# Fitting a helical minibinder to a DUF4258 domain

A binder for the DUF4258 domain-containing protein from Chloroflexota faces a chemically mixed surface. Nonpolar side chains rise from β-strands, tryptophans project from the surrounding loops, and both acids and bases lie along the border. Covering such a site buries hydrophobic surface, which is favorable, but also takes water from polar groups, which then need new partners.

Target sequence: MDIASILDLFKRAVRGRQLKISLHALEEALVEHITRPEIETAMLNAQLLEDYPDWWLGPSCLLYGQTEAGRDLHIVAFYSGLPVTIITVYEPYPPKWVTPTLRGGYRQ

Starting binder, a helical design of 85 residues: SGKKLDRLFYSMAMLVYAENQVEEFPGDEELLYLFEEYRELVNEMKRLVDEGDDDNDGEFEFLRRRALRYFRAIQRVYERRKRAQ

All structures and changes in binding described here come from computation, and none from measurement. Binder helix 1 lies across the site, with helices 2 and 3 reaching its edges. Each trial is compared with the parent, the best design up to that point.

## Helix 1 across the site

Trial 1 combines Ala13Tyr with Glu23Arg and is predicted to be strongly destabilizing for binding. In the parent, Ala13 nestles against target Trp55, Phe78 and Ile87, while Glu23 forms a salt bridge with target Lys20. The variant cannot be placed reliably on the target. Tyrosine may crowd the site and arginine may repel the lysine, but the two effects cannot be separated.

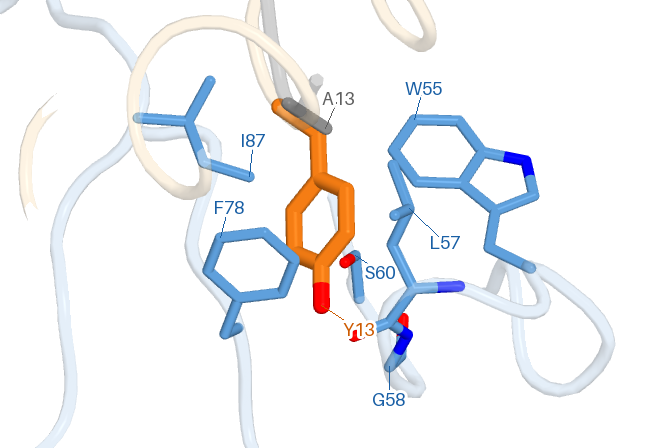
Ala13Tyr near target Trp55, Phe78 and Ile87, with the variant laid onto the parent's pose (old side chain gray, new one orange, target residues blue). These views use one predicted model apiece and draw its polar contacts as dashes; the discussion ignores those that don't recur across predictions.

After Glu19Arg in trial 2, the predicted affinity is far lower. Binder Glu19 rests against target Ser22 and Leu23 and hydrogen-bonds to the backbone of Leu23. With arginine, no dependable binding mode emerges. A carboxylate can accept a hydrogen bond from a backbone NH, whereas the arginine side chain is a donor, which probably accounts for the loss.

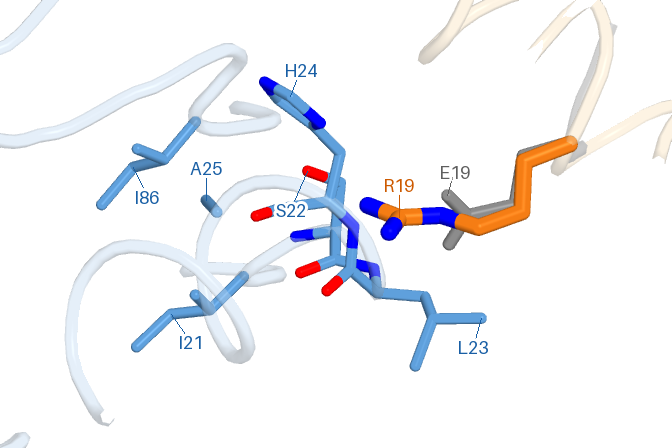
Glu19Arg beside target Ser22, Leu23 and His24, with the variant laid onto the parent's pose.

The variant of trial 3, with Leu5Ile and Tyr10Trp, is expected to bind far more weakly than the parent. Leu5 originally leans on target Trp97, and Tyr10 lies against target Trp55 while hydrogen-bonding to Trp56. Both replacements keep the chemical class and alter the shape, yet the variant's position becomes uncertain, leaving no contacts from which to apportion the cost.

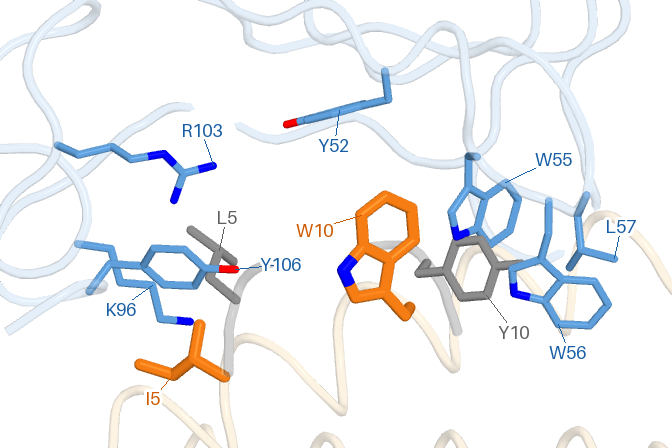
Tyr10Trp and Leu5Ile, with target Trp55, Trp56, Lys96 and Arg103.

With Asp6Gln and Ala13Met in trial 4, the modelled complex weakens greatly. Asp6 sits near the like charge of target Glu50 but forms a salt bridge with target Arg103; glutamine merely grazes target Tyr52. Met13 keeps target Trp55 and Ile87 and reaches Tyr52 and Ser60, but loses Phe78. Binder Ser1 gains a hydrogen bond to target Gln108, while binder Phe9 leaves Trp55. The longer side chain may displace the helix, and the missing salt bridge may add to the penalty.

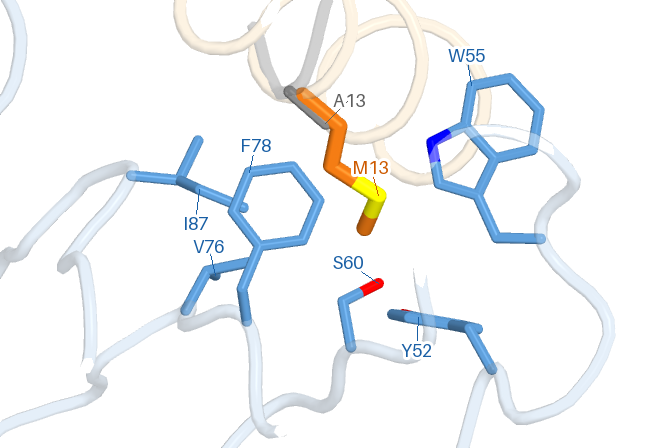
Ala13Met among target Tyr52, Trp55, Ser60, Phe78 and Ile87.

## The rim and its tryptophan loops

In trial 5, Gly2Ser and Lys46Asp render the binder stickier toward the target in the prediction. Gly2 has no lasting contact, whereas Ser2 makes a backbone hydrogen bond with target Arg103. On helix 2, Lys46 lies against target Glu28, so aspartate brings like charges together, and that contact does not explain the gain. The new hydrogen bond might, although neither replacement is tested alone. Both are carried into the new parent.

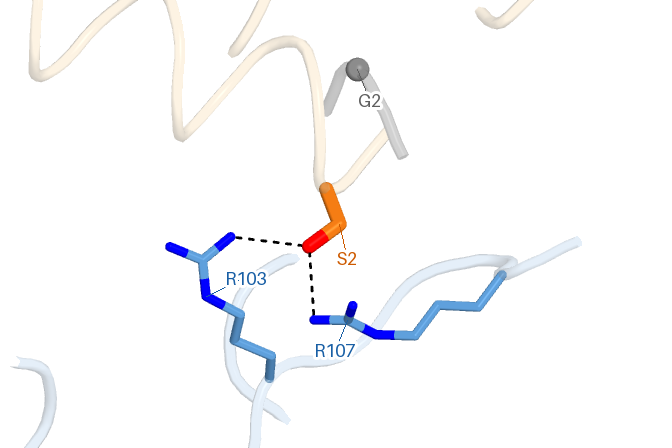
Gly2Ser near target Arg103 and Arg107, with the earlier binder laid onto the new pose.

Trial 6 pairs Met14Leu with Glu19Tyr, a change computed to be heavily destabilizing for binding. Leu14 touches target Leu57 just as methionine does. Tyr19 still meets target Leu23, but loses Ser22 and the backbone hydrogen bond, and the salt bridge from binder Glu23 to target Lys20 also disappears. The disruption centers on position 19, making it the likelier cause.

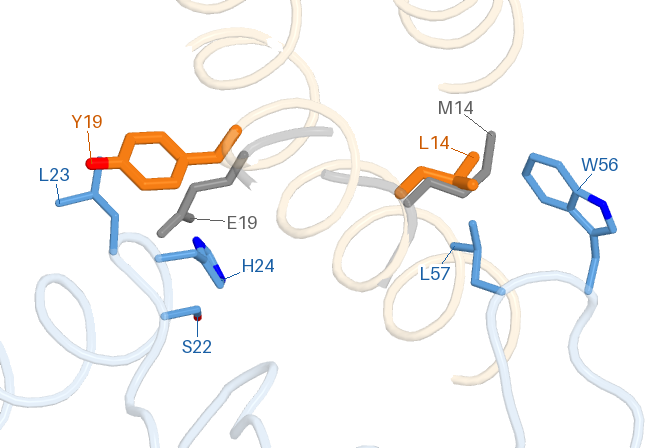
Glu19Tyr and Met14Leu, with target Ser22, Leu23, His24, Trp56 and Leu57.

After Tyr10Trp and Arg39Lys in trial 7, the expected affinity is lower. Lys39 preserves the salt bridge that arginine makes with target Glu27. Trp10 lies against target Trp55 and Trp56 but lacks tyrosine's hydrogen bond to the latter. The larger ring may fit less well, though lysine may also be an imperfect substitute for arginine.

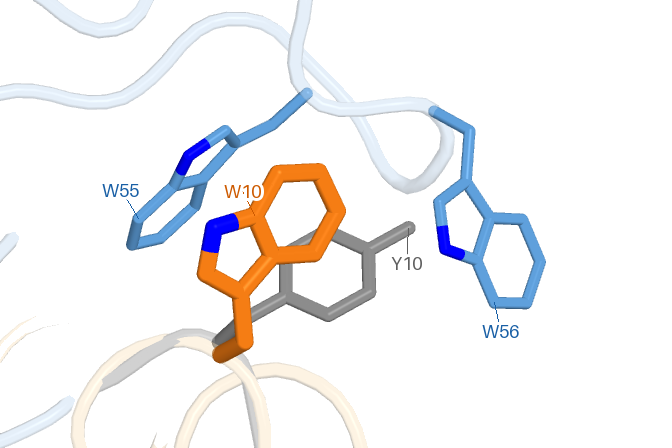
Tyr10Trp against target Trp55 and Trp56.

Set against the parent, the Leu5Gln and Asp50Gln variant of trial 8 is predicted to bind much more weakly. Leu5 covers target Trp97 and Arg103 in this parent, whereas glutamine only brushes Lys96 and Arg103. Binder position 50 trades a salt bridge with target Lys96 for hydrogen bonds to it. Binder Phe9 gains contact with target Tyr52, but Ser2 loses its bond to Arg103. The rim plausibly suffers both from lost nonpolar cover and from a lost charge pair.

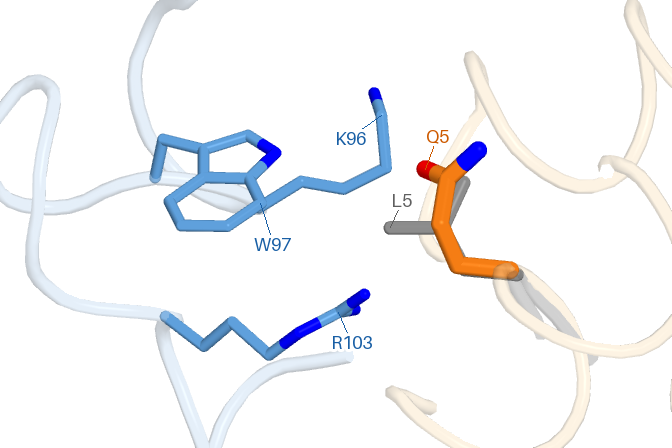
Leu5Gln near target Lys96, Trp97 and Arg103.

Owing to Tyr10Glu and Val49Ala in trial 9, the computed complex weakens sharply. Glu10 hardly reaches target Trp55, Trp56 and Leu57, giving up tyrosine's packing and hydrogen bond. Ala49 exchanges valine's side-chain contact with target Lys96 for a backbone hydrogen bond. Both replacements remove nonpolar surface, and a carboxylate is probably a poor partner for two indole rings.

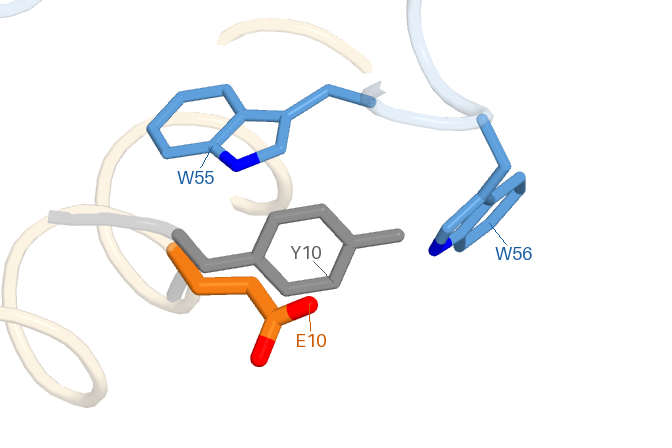
Tyr10Glu beside target Trp55 and Trp56.

## The face over the β-strands

In trial 10, Phe9Ile leaves the binder less sticky toward the target, according to the model. Phenylalanine spans target Trp55, Val76 and Tyr90, while isoleucine reaches only Val76. Nearby, binder Leu5 moves from target Trp97 to Lys96, Ser2 loses its bond to target Arg103, Asp6 parts from target Glu50, and Ala13 gains contact with target Ile87. Hydrophobicity alone seems insufficient here, since the ring's breadth lets it bridge several residues.

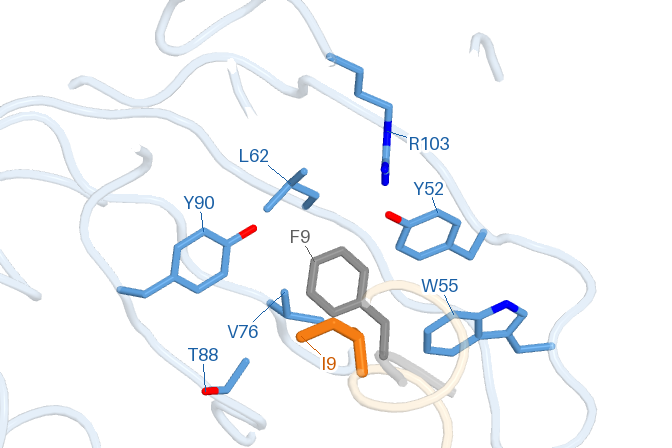
Phe9Ile among target Trp55, Val76, Thr88 and Tyr90.

Trial 11 introduces Ala13Ile, which is predicted to destabilize binding severely. Ala13 sits against target Trp55 and Phe78 in the parent, and with isoleucine the binder finds no convincing placement. This single replacement suggests a space with room for little more than a methyl group, consistent with the earlier tyrosine and methionine variants.

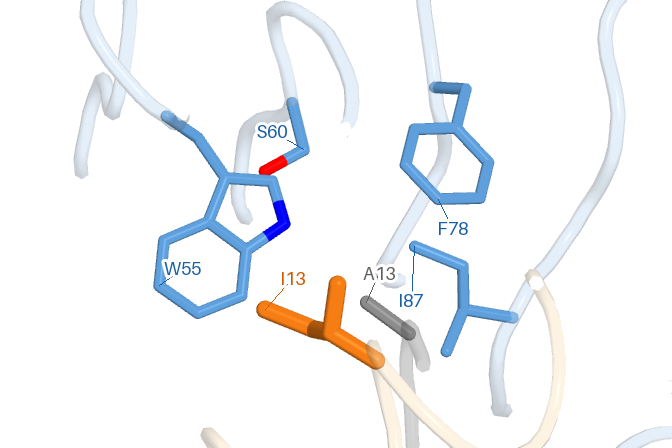
Ala13Ile among target Trp55, Ser60, Phe78 and Ile87.

After Asn20Tyr in trial 12, the modelled affinity is about the same. Binder Asn20 hydrogen-bonds to target Lys20, whereas tyrosine lies against that lysine and target Thr85. Binder Glu23 loses its salt bridge and Tyr10 its hydrogen bond. New packing appears to offset the lost polar contacts, and the parent is retained.

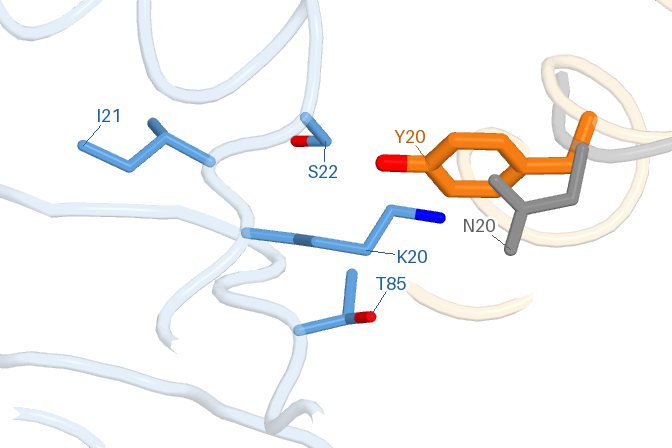
Asn20Tyr beside target Lys20, Ser22 and Thr85.

The variant of trial 13, carrying Val16Ala and Ala73Glu, is expected to bind more tightly than the parent. Val16 touches target Ser22, Phe78 and Ile87, and alanine keeps only Ile87. Position 73, on helix 3, has no persistent target contact in either form. Binder Ala13 gains contact with Ile87 and binder Asn43 a hydrogen bond to target His24, while Tyr10 loses its bond to target Trp56. A smaller residue at 16 may let the helix seat better, though an indirect effect of Glu73 cannot be excluded. Both replacements pass into the new parent.

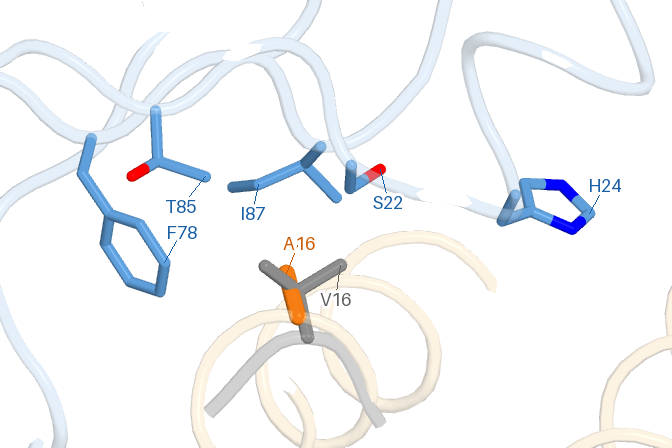
Val16Ala near target Ser22, Phe78, Thr85 and Ile87.

Owing to Met12Leu in trial 14, the predicted complex strengthens. Leucine lies against target His24 and Thr88, as methionine does. Binder Tyr10 recovers its hydrogen bond to target Trp56, and binder Val49 gains a backbone hydrogen bond with target Lys96. Leucine has fewer rotatable bonds, so it may fill the same space with less loss of freedom. This variant becomes the parent.

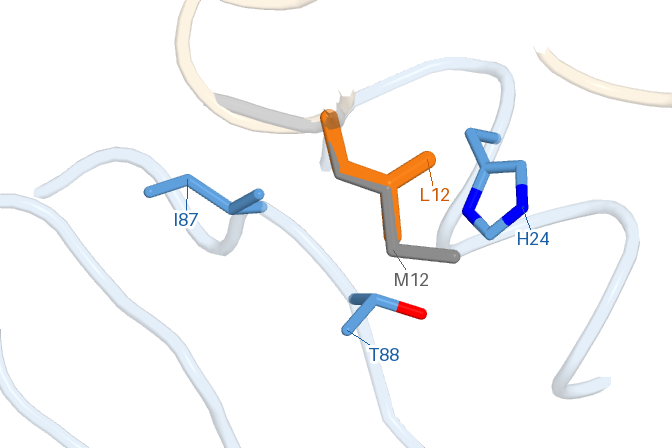
Met12Leu beside target His24, Ile87 and Thr88.

## Polar positions along helix 1

In trial 15, Glu19Met and Gly52Pro make the binder far less sticky toward the target in the calculation. Met19 keeps the packing against target Ser22 and Leu23 but loses the backbone hydrogen bond. In a binder loop, Gly52 skims target Lys96, and proline has no regular contact. Proline may strain the loop, but the result also suggests that packing at 19 cannot replace the hydrogen bond.

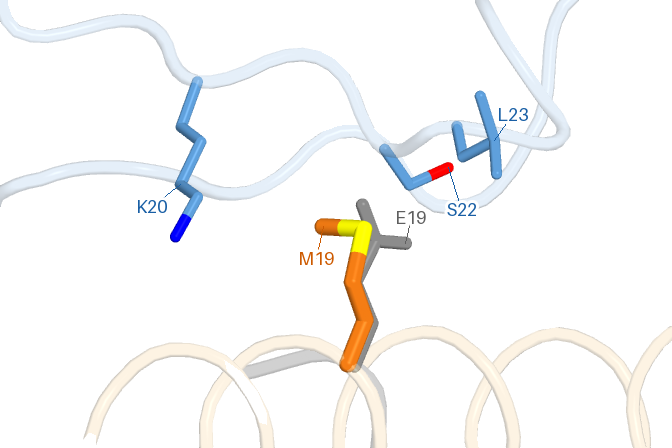
Glu19Met beside target Lys20, Ser22 and Leu23.

Trial 16 joins Asp6Asn to Glu19Leu and is computed to be highly destabilizing for binding. The variant has no trustworthy docked position. Asparagine lacks the charge that pairs Asp6 with target Arg103, and leucine cannot hydrogen-bond to the backbone of target Leu23. Either loss could contribute.

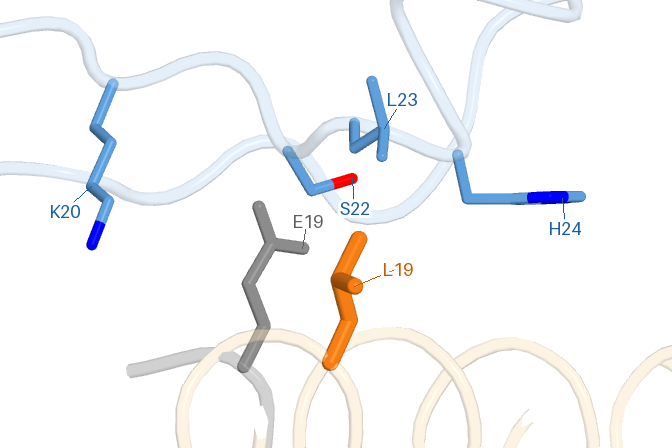
Glu19Leu near target Ser22, Leu23 and His24.

After Asp6Tyr and Tyr10Met in trial 17, the predicted affinity is lower. Tyr6 gives up the salt bridge with target Arg103, instead lying against target Tyr52 and Trp55 and hydrogen-bonding to Trp55. Met10 still touches Trp55 but makes no bond to Trp56. The new aromatic contacts apparently do not repay what the two positions surrender.

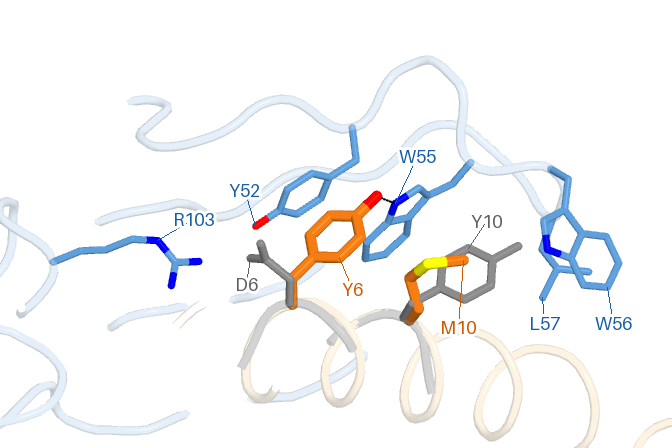
Asp6Tyr and Tyr10Met, with target Tyr52, Trp55, Trp56 and Arg103.

Relative to the parent, the Glu19Met and Glu23Leu variant of trial 18 is modelled as binding far more weakly. Its placement is unresolved. Neither nonpolar side chain can reproduce the glutamates' interactions with the target's Leu23 backbone and Lys20. Because the Lys20 salt bridge lapses without net cost in trial 12, position 19 is the stronger suspect.

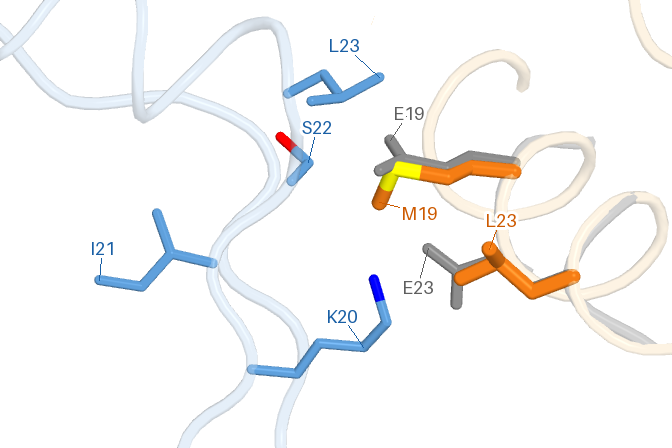
Glu19Met and Glu23Leu near target Lys20, Ser22 and Leu23, with the variant laid onto the parent's pose.

With Glu19Val in trial 19, the predicted complex weakens drastically. Valine is short and has no polar group to offer the backbone of target Leu23, and no well-defined complex results. Like the arginine variant, this one isolates position 19, and it shows that the predicted loss does not require added bulk or a positive charge.

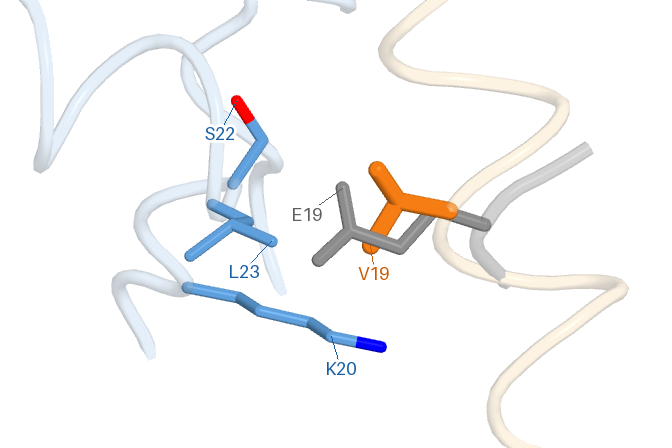
Glu19Val near target Lys20, Ser22 and Leu23.

## The assembled interface

The best design is that of trial 14, which carries Gly2Ser, Met12Leu, Val16Ala, Lys46Asp and Ala73Glu. It has a confidently modelled interface and is predicted to bind far better than the starting design.

Final sequence: SSKKLDRLFYSLAMLAYAENQVEEFPGDEELLYLFEEYRELVNEMDRLVDEGDDDNDGEFEFLRRRALRYFREIQRVYERRKRAQ

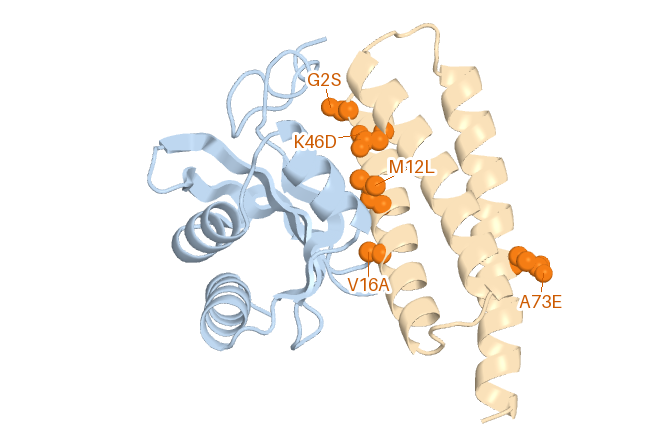
The final complex, with the target in pale blue, the binder in pale orange and the side chains that differ from the start as orange spheres.

The predictions favor a closely fitted helix 1 with side chains of specific sizes. The evidence from single replacements supports a broad ring at Phe9, over target Val76 and Tyr90; leucine at 12, against target His24 and Thr88; and a very small residue at Ala13, against target Trp55, Phe78 and Ile87. It also supports glutamate at 19, where it bonds to the backbone of target Leu23. Every variant that replaces this glutamate, whether with a basic, aromatic or aliphatic residue, is predicted to be far worse.

Paired replacements give less certain guidance. They favor keeping binder Leu5 against target Trp97, Asp6 opposite target Arg103, and Tyr10 beside target Trp55 and Trp56. Ser2 and Ala16 each arrive with a predicted gain, but alongside Asp46 and Glu73 respectively. Asp46 hydrogen-bonds to target His24 in the final model despite lying near target Glu28, and binder position 20 tolerates either asparagine or tyrosine.

The predictions argue most clearly against enlarging position 13, exchanging the ring at 9 for a smaller aliphatic group, and removing the carboxylate at 19.